Side-chain changes in a minibinder against a bacterial YbaK domain protein

A phenylalanine on a strand, amid largely polar and charged loops, was the most distinctive residue of the binding site. The target was a bacterial YbaK/aminoacyl-tRNA synthetase-associated domain-containing protein, and the binder was a 65-residue minibinder. All structures and binding outcomes described here were computed, and none was measured.

Target sequence: MRVEQVKQHLAKYQLSESIITLDESSASVEEAAKALHIQPEQVAKSLTFSSEEGCIMVLLAGDRKVHNGKFKRTFHTKPHMLSSDQVLAYTNHEVGGVCPFGVNDHVFVYLDRSLQNYDYVYPACGERNNAIKLTPQQLYEISQAIDWVDVAKDQ

Starting binder sequence: QNFELTPEIKRDQVLRYLKTSNELLAKGHKRLAEAHLKVMKEKAAEDPEMKAKVEAFEKKFEAAQ

Computed backbone of the complex, before any changes:
Amino acid sequence: MRVEQVKQHLAKYQLSESIITLDESSASVEEAAKALHIQPEQVAKSLTFSSEEGCIMVLLAGDRKVHNGKFKRTFHTKPHMLSSDQVLAYTNHEVGGVCPFGVNDHVFVYLDRSLQNYDYVYPACGERNNAIKLTPQQLYEISQAIDWVDVAKDQ
Amino acid sequence: QNFELTPEIKRDQVLRYLKTSNELLAKGHKRLAEAHLKVMKEKAAEDPEMKAKVEAFEKKFEAAQ
Repeated sequence: MRVEQVKQHLAKYQLSESIITLDESSASVEEAAKALHIQPEQVAKSLTFSSEEGCIMVLLAGDRKVHNGKFKRTFHTKPHMLSSDQVLAYTNHEVGGVCPFGVNDHVFVYLDRSLQNYDYVYPACGERNNAIKLTPQQLYEISQAIDWVDVAKDQ
Repeated sequence: QNFELTPEIKRDQVLRYLKTSNELLAKGHKRLAEAHLKVMKEKAAEDPEMKAKVEAFEKKFEAAQ
């Protein structure tokens, strides 16, 4: 994981100093919510899937899961998650720190509408113990997301 | 909080989208190239130089269909 690449990405938006570094793990939704003192729904988790074009990265609320049918209708492929080695190869991030910042050009970022239920969301920033506080609009713009999608299971 | 990108940042994003979308089109990934075209048009709407570049790509995209 290339914390320097994440910092360089965020510096373009004057956000590199906004990274929250924690004394405890935030590598899972539960760990991040506990360490940040937030609800799991405010965690913006990054899931990575293979495709013919490269990597599909979907950010969604931490309490949600991908709906296979909605995913297939949206991306025209089944949701095949990347292995840990593939995650590192495509994103330059290790599992637990995956984020849309500082990723390779073959990572295509989408944000799920489940992220729009809170004023602030907290994605990771390339480490197993860091995060950043962003509005959903900030996350959309600074991640260079291609579109908003609706691929989460209904609650 | 109303978040807005500077014109310089929007330009850099459009140039990155253009690079990626040309690569996608060359490889025959038409659906994803079209998705990039849509977001590029939105981000370039108020920048005449970027709008011209996006329109040039759009013509190339349409000719490849």

In the starting model, Phe3 and Leu5 of the binder's N-terminal loop lay against the target's helices around Tyr13, Glu141 and Ile142. The binder's first helix ran past target Tyr13, Gln144 and Asp105, making mostly polar contacts. Binder Leu24, Leu32 and His36 gathered around the target's strand phenylalanine, Phe108. A script chose the changes and applied each set to the best design so far, against which the result was judged.

(1) K19P gave lower predicted affinity than the starting design. Binder Lys19, in the first helix, had formed a salt bridge with target Asp105, whereas proline made no lasting contact. Binder Tyr17 also lost part of its hold on target Gln144 and Ala145, although binder Arg16 gained a hydrogen bond to the target backbone. Both the missing charge and proline's tendency to disrupt helices may have contributed.

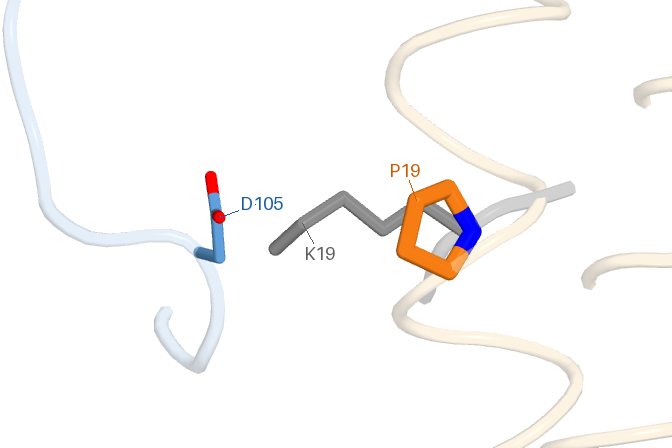
K19P beside target Asp105, with the old side chain in gray, the new one in orange and the target's residues in blue. In every panel, a dashed line is a polar contact in that particular model; the text goes by what most predictions agree on, which may be fewer bonds.

(2) With F3H, predicted binding was much weaker. Binder Phe3 had rested against Gln138, Glu141 and Ile142 on a target helix, and histidine maintained none of these contacts. Farther away, binder Leu24 and His29 parted from target Glu53 and Glu52, respectively. The larger, nonpolar phenyl ring probably anchored the loop in a way that the more polar imidazole could not.

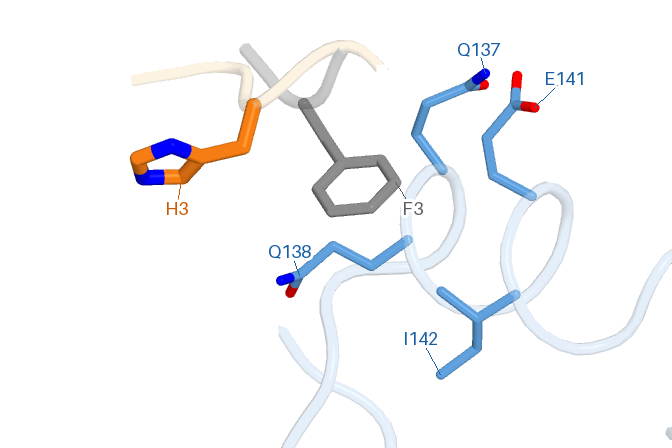
F3H with target Gln137, Gln138, Glu141 and Ile142.

(3) E23T+H29R was inferior to the starting design by the score. In the binder loop between the first two helices, Arg29 kept the histidine's contacts with target Glu52 and Glu53 and added a salt bridge to Glu52. Binder Thr23 lost the glutamate's faint contact with target His106, and the bridge from binder Lys19 to target Asp105 disappeared. Binder Arg16 also came near the similarly charged target Lys12. These costs may have outweighed the new ion pair.

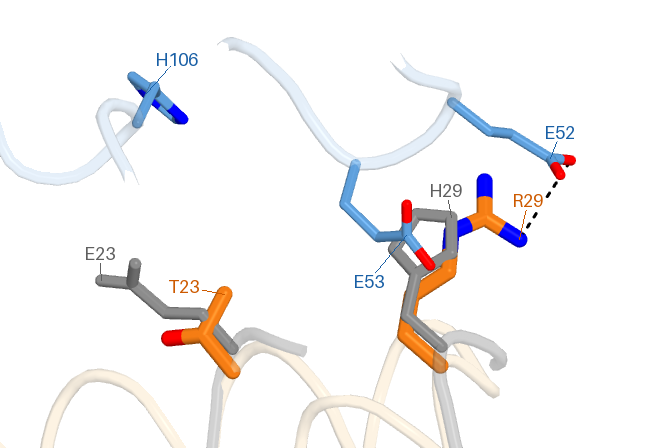
H29R and E23T with target Glu52, Glu53 and His106.

(4) The predicted effect of T20D+V39Y was strongly negative. Tyr39, in the binder's second helix, lay against target Gln144, Ala145 and Ile146, a region valine had only grazed. Binder Asp20 lost the threonine's light contact with target Asp105 and Phe108, and binder Arg16 lost its salt bridge to Asp105. Repulsion between the aspartates was a plausible cause, but the tyrosine may also have crowded binder Tyr17, which gave up contacts with Gln144 and Ala145.

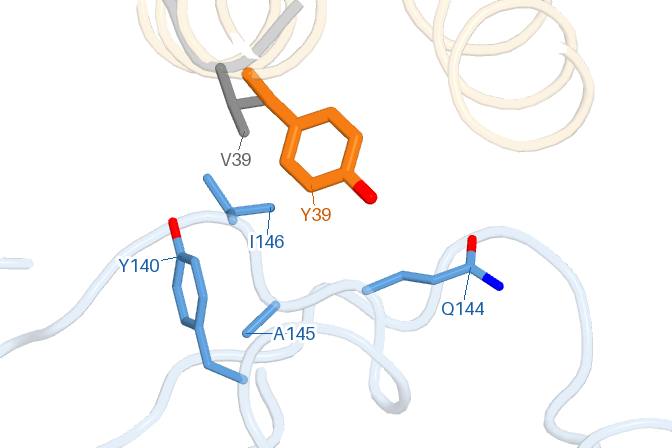
V39Y with target Tyr140, Gln144, Ala145 and Ile146.

(5) The F3H+K43N design was expected to be a far weaker binder. It could not be placed reliably on the target, so its contacts were unknown. The changes removed both the binder's Phe3 ring and its second-helix Lys43, which had paired with target Glu141. Since F3H had been very unfavorable alone, the result said little about the asparagine.

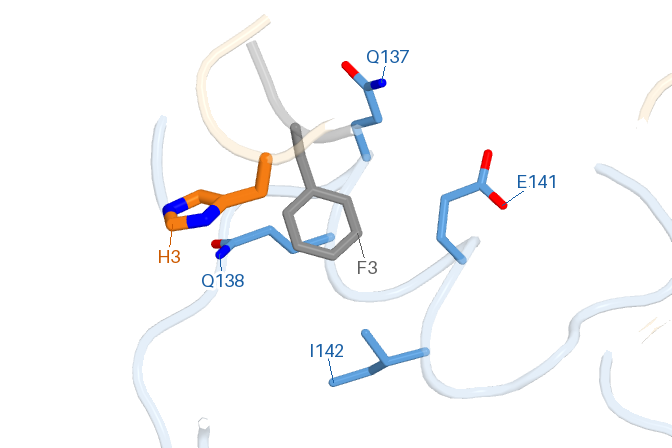
F3H, with the variant laid onto the earlier design's pose, near target Gln137, Gln138, Glu141 and Ile142.

(6) For R31V+K43Y, predicted affinity was far lower, and again no dependable binding arrangement emerged. In the starting design, binder Arg31 had leaned on target His76 and hydrogen-bonded to it, while binder Lys43 bridged to target Glu141. Losing long, positive side chains at two separate points on the second helix may have loosened it, but the two effects could not be told apart.

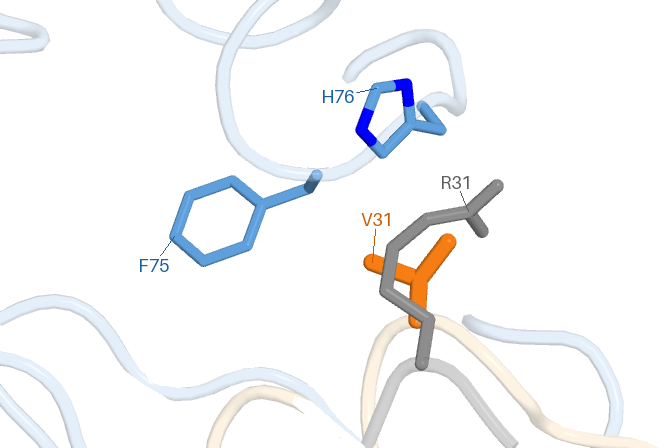
R31V with target Phe75 and His76.

(7) With Q13L+T20V, predicted binding was stronger, and this became the best design so far. In the binder's first helix, Leu13 stayed against target Gln144 but gave up the glutamine's hydrogen bonds to target Tyr13 and the Glu141 backbone. Binder Val20 settled onto target Asp105 and Phe108, which threonine had only brushed. Binder Arg16 and Val39 gained packing against target Asp105 and Ile146, respectively, while binder Tyr17 lost some contact. Closer nonpolar packing probably more than repaid the lost hydrogen bonds, though neither change was tested alone.

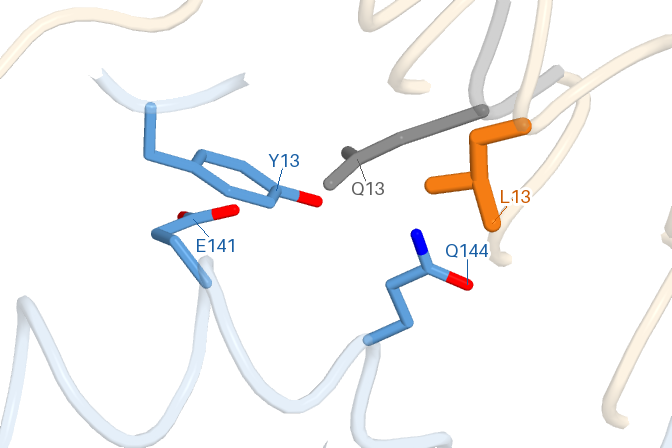
Q13L with target Tyr13, Glu141 and Gln144.

(8) L24M had a negative predicted effect relative to design 7. Leu24, in the binder's first helix, had touched both Glu53 and Phe108 of the target, while methionine retained only Glu53. Binder His29 also left target Glu52, and a new salt bridge from binder Lys38 to target Asp147 did not compensate. Branched leucine seemed to fit the aromatic ring better than flexible methionine.

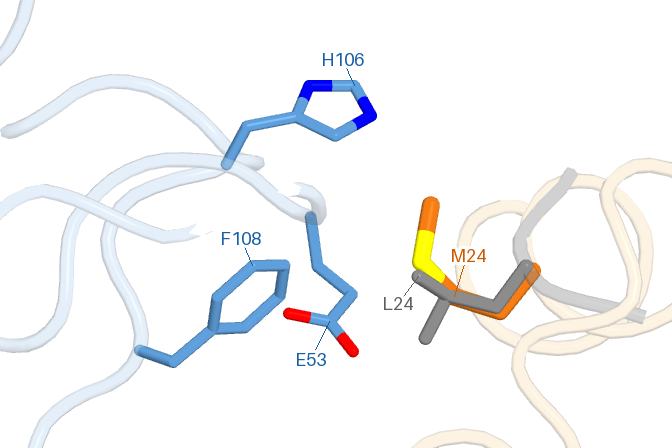
L24M with target Glu53, His106 and Phe108.

(9) E23N+K43R was far inferior by the score. In design 7, binder Glu23 had hydrogen-bonded to target His106, but the shorter, neutral asparagine found no stable partner. Binder Arg43 preserved the lysine's salt bridge with target Glu141. Packing of binder Arg16 against target Asp105 and of binder Val20 against target Phe108 was lost. This suggested a loosened first helix, without showing which change was responsible.

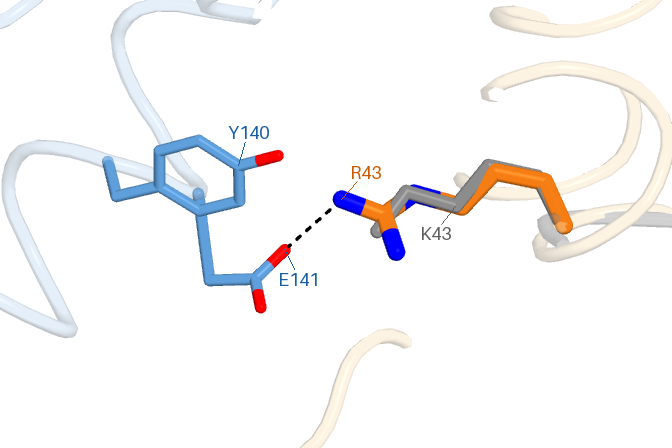
K43R with target Tyr140 and Glu141.

(10) R16T+L32I lowered predicted affinity sharply. Binder Thr16 still touched target Asp105 but lacked the arginine's salt bridge to it and its hydrogen bond to target Gln144. In the binder's second helix, Ile32 met target Glu53 and Phe108 as leucine had. The contacts pointed to loss of the long, charged arginine as the likelier cause, although isoleucine's different branching may also have mattered.

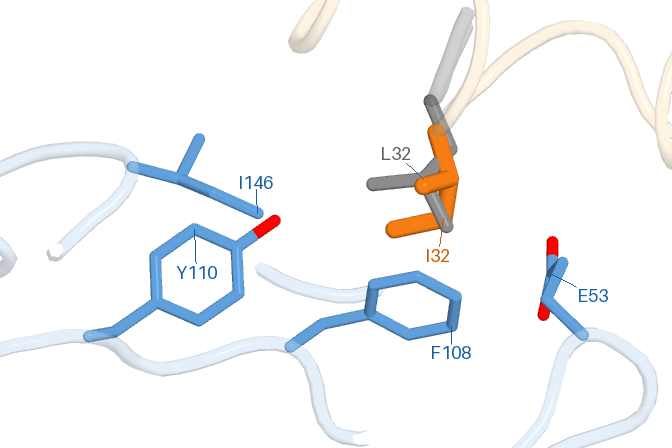
L32I with target Glu53, Phe108, Tyr110 and Ile146.

(11) H36M left predicted binding about the same and was not carried forward. His36, in the binder's second helix, had contacted target Phe108 and Ile146, and methionine kept only Phe108. The position apparently did not require a ring, perhaps because either side chain could cover the phenylalanine.

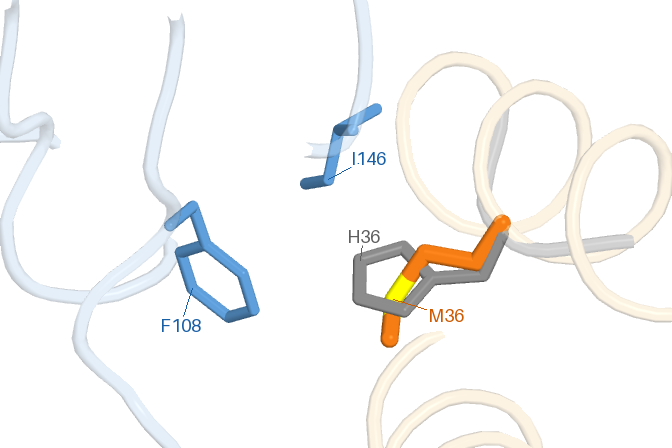
H36M with target Phe108 and Ile146.

(12) V20E+E23K was expected to give a much weaker binder, and the modelled complex was too uncertain for contacts to be assigned. Binder Val20 had sat against target Asp105 and Phe108, where a glutamate would face a like charge and a nonpolar ring. Binder Lys23 reversed the charge of the residue that had hydrogen-bonded to target His106. Either mismatch could have contributed.

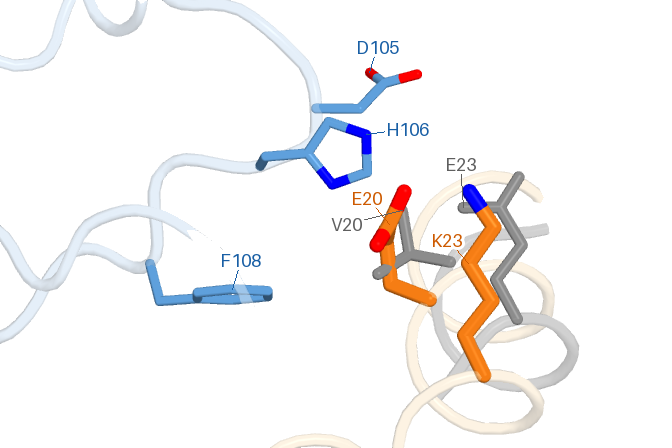
V20E and E23K with target Asp105, His106 and Phe108.

(13) I9Q raised predicted affinity and joined Q13L+T20V in the best design so far. Ile9, early in the binder's first helix, had lain against target Lys12 and Tyr13. Glutamine kept the Tyr13 contact and hydrogen-bonded to the Lys12 backbone. Nearby, binder Asp12 gained a salt bridge with target Lys12 and a hydrogen bond to target Gln144, and binder Tyr17 regained its bond to the backbone of target Ala145. The amide probably helped seat the helix so that this polar network could form.

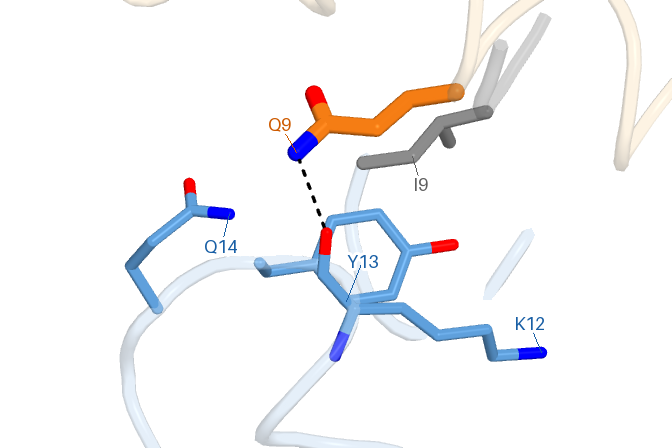
I9Q with target Lys12, Tyr13 and Gln14.

(14) For V20A+L32N, the predicted effect relative to design 13 was large and negative. Binder Ala20 no longer reached target Phe108 and scarcely met Asp105. Binder Asn32 still touched Phe108, but traded the leucine's packing against target Glu53 for hydrogen bonds to Ser51 and the Glu52 backbone. The polar contacts of binder Asp12 vanished as well. The new bonds seemed a poor exchange for nonpolar bulk around Phe108, though each change's share was unknown.

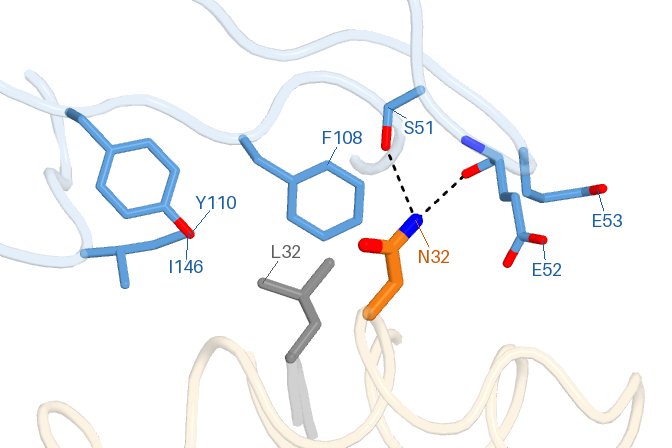
L32N with target Ser51, Glu52, Glu53, Phe108, Tyr110 and Ile146.

(15) L13S weakened predicted binding. The small serine only skimmed target Gln144, against which binder Leu13 had rested. Binder Asp12 lost its links to target Lys12 and Gln144, and binder Val20 came away from target Phe108. Leucine's packing therefore appeared to support contacts along the first helix as well as its own.

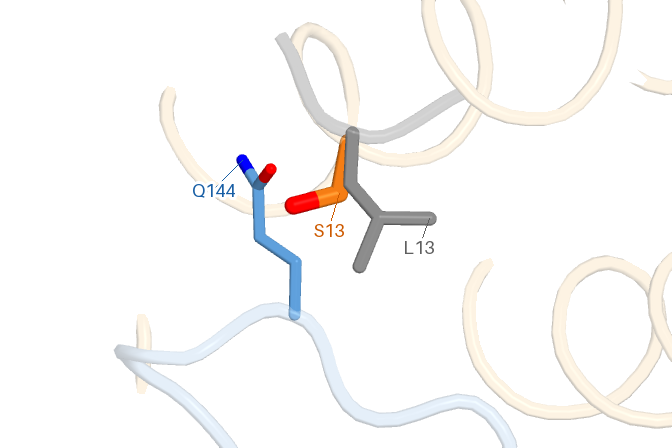
L13S with target Gln144.

(16) After R31G, predicted affinity was essentially unchanged, and the arginine was retained. Glycine lost both the hydrogen bond and the packing that binder Arg31 had made with target His76, and nothing replaced them. That contact apparently contributed little, which hinted that K43Y had mattered more in design 6, although that design had valine at position 31 and a different background.

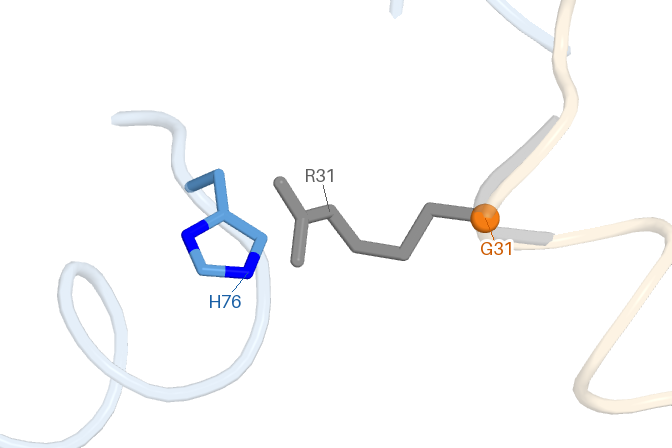
R31G with target His76.

(17) The Q9F design was inferior by the score. Binder Phe9 lay against target Lys12 and Tyr13, much as the original isoleucine had, but could not supply the glutamine's hydrogen bond to the Lys12 backbone. Binder Asp12 also lost its bond to target Gln144. With both nonpolar residues behind glutamine, hydrogen bonding seemed more useful here than hydrophobic surface.

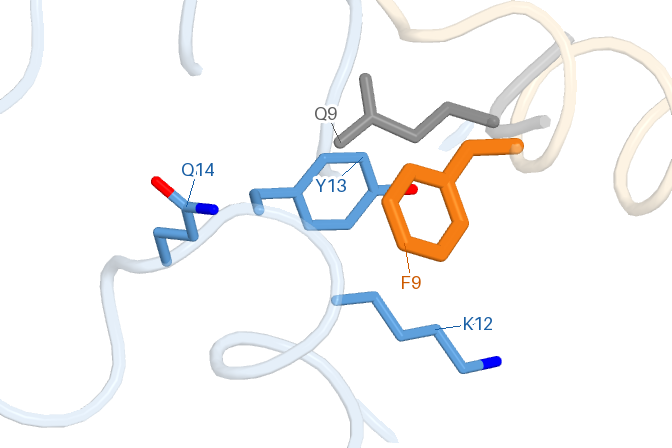
Q9F with target Lys12, Tyr13 and Gln14.

(18) L13N had a negative predicted effect. Binder Asn13 kept the leucine's contact with target Gln144 and added hydrogen bonds to it and to target Tyr13. As with serine, however, binder Asp12 lost its partners and binder Val20 left target Phe108. A short polar residue here may have shifted the helix, making local bonds at the expense of its neighbors' contacts.

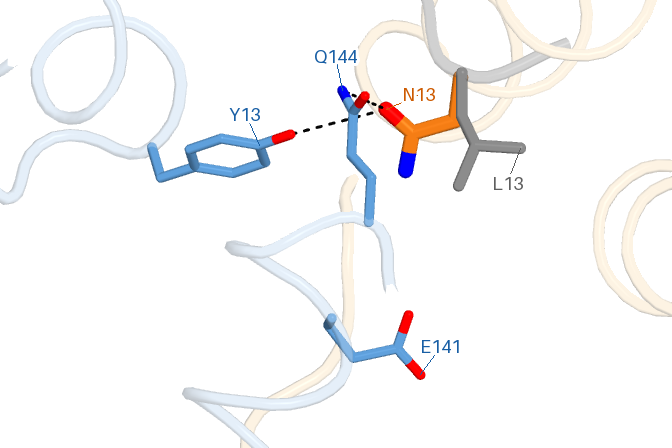
L13N with target Tyr13, Glu141 and Gln144.

The best design overall was design 13, which carried I9Q+Q13L+T20V. Its predicted binding was far stronger than that of the starting design, and its interface was modelled with confidence.

Final binder sequence: QNFELTPEQKRDLVLRYLKVSNELLAKGHKRLAEAHLKVMKEKAAEDPEMKAKVEAFEKKFEAAQ

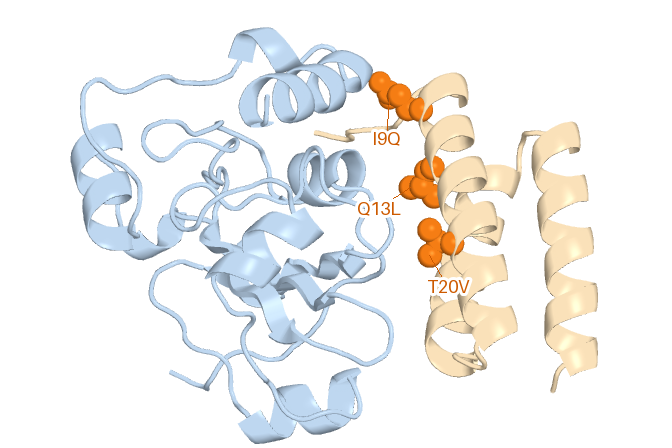
The whole final complex, with the target in pale blue, the binder in pale orange and the side chains that differ from the start as orange spheres.

Taken together, the predictions favored a binder with two nonpolar anchors and a polar network between them. One anchor was binder Phe3, against target Gln138, Glu141 and Ile142. The other was the group of binder Val20, Leu24 and Leu32 around target Phe108, although positions 20 and 32 were only ever changed alongside another.

Along the binder's first helix, the predictions favored a hydrogen-bonding glutamine at position 9 and a nonpolar leucine at position 13, a combination in which Asp12 engaged target Lys12 and Gln144. They also supported keeping binder Arg16 and Lys19 opposite target Asp105, and binder Lys43 opposite target Glu141, though this evidence came from paired changes or a proline. Binder position 31 tolerated glycine, and position 36 tolerated methionine.

The predictions disfavored histidine at binder position 3, proline at 19, short polar residues at 13 and methionine at 24. Designs that put an acid at position 20, near target Asp105, or thinned the nonpolar cover of target Phe108 also fared poorly. An added hydrogen bond or salt bridge was generally not enough to improve predicted binding when existing contacts were lost along with it.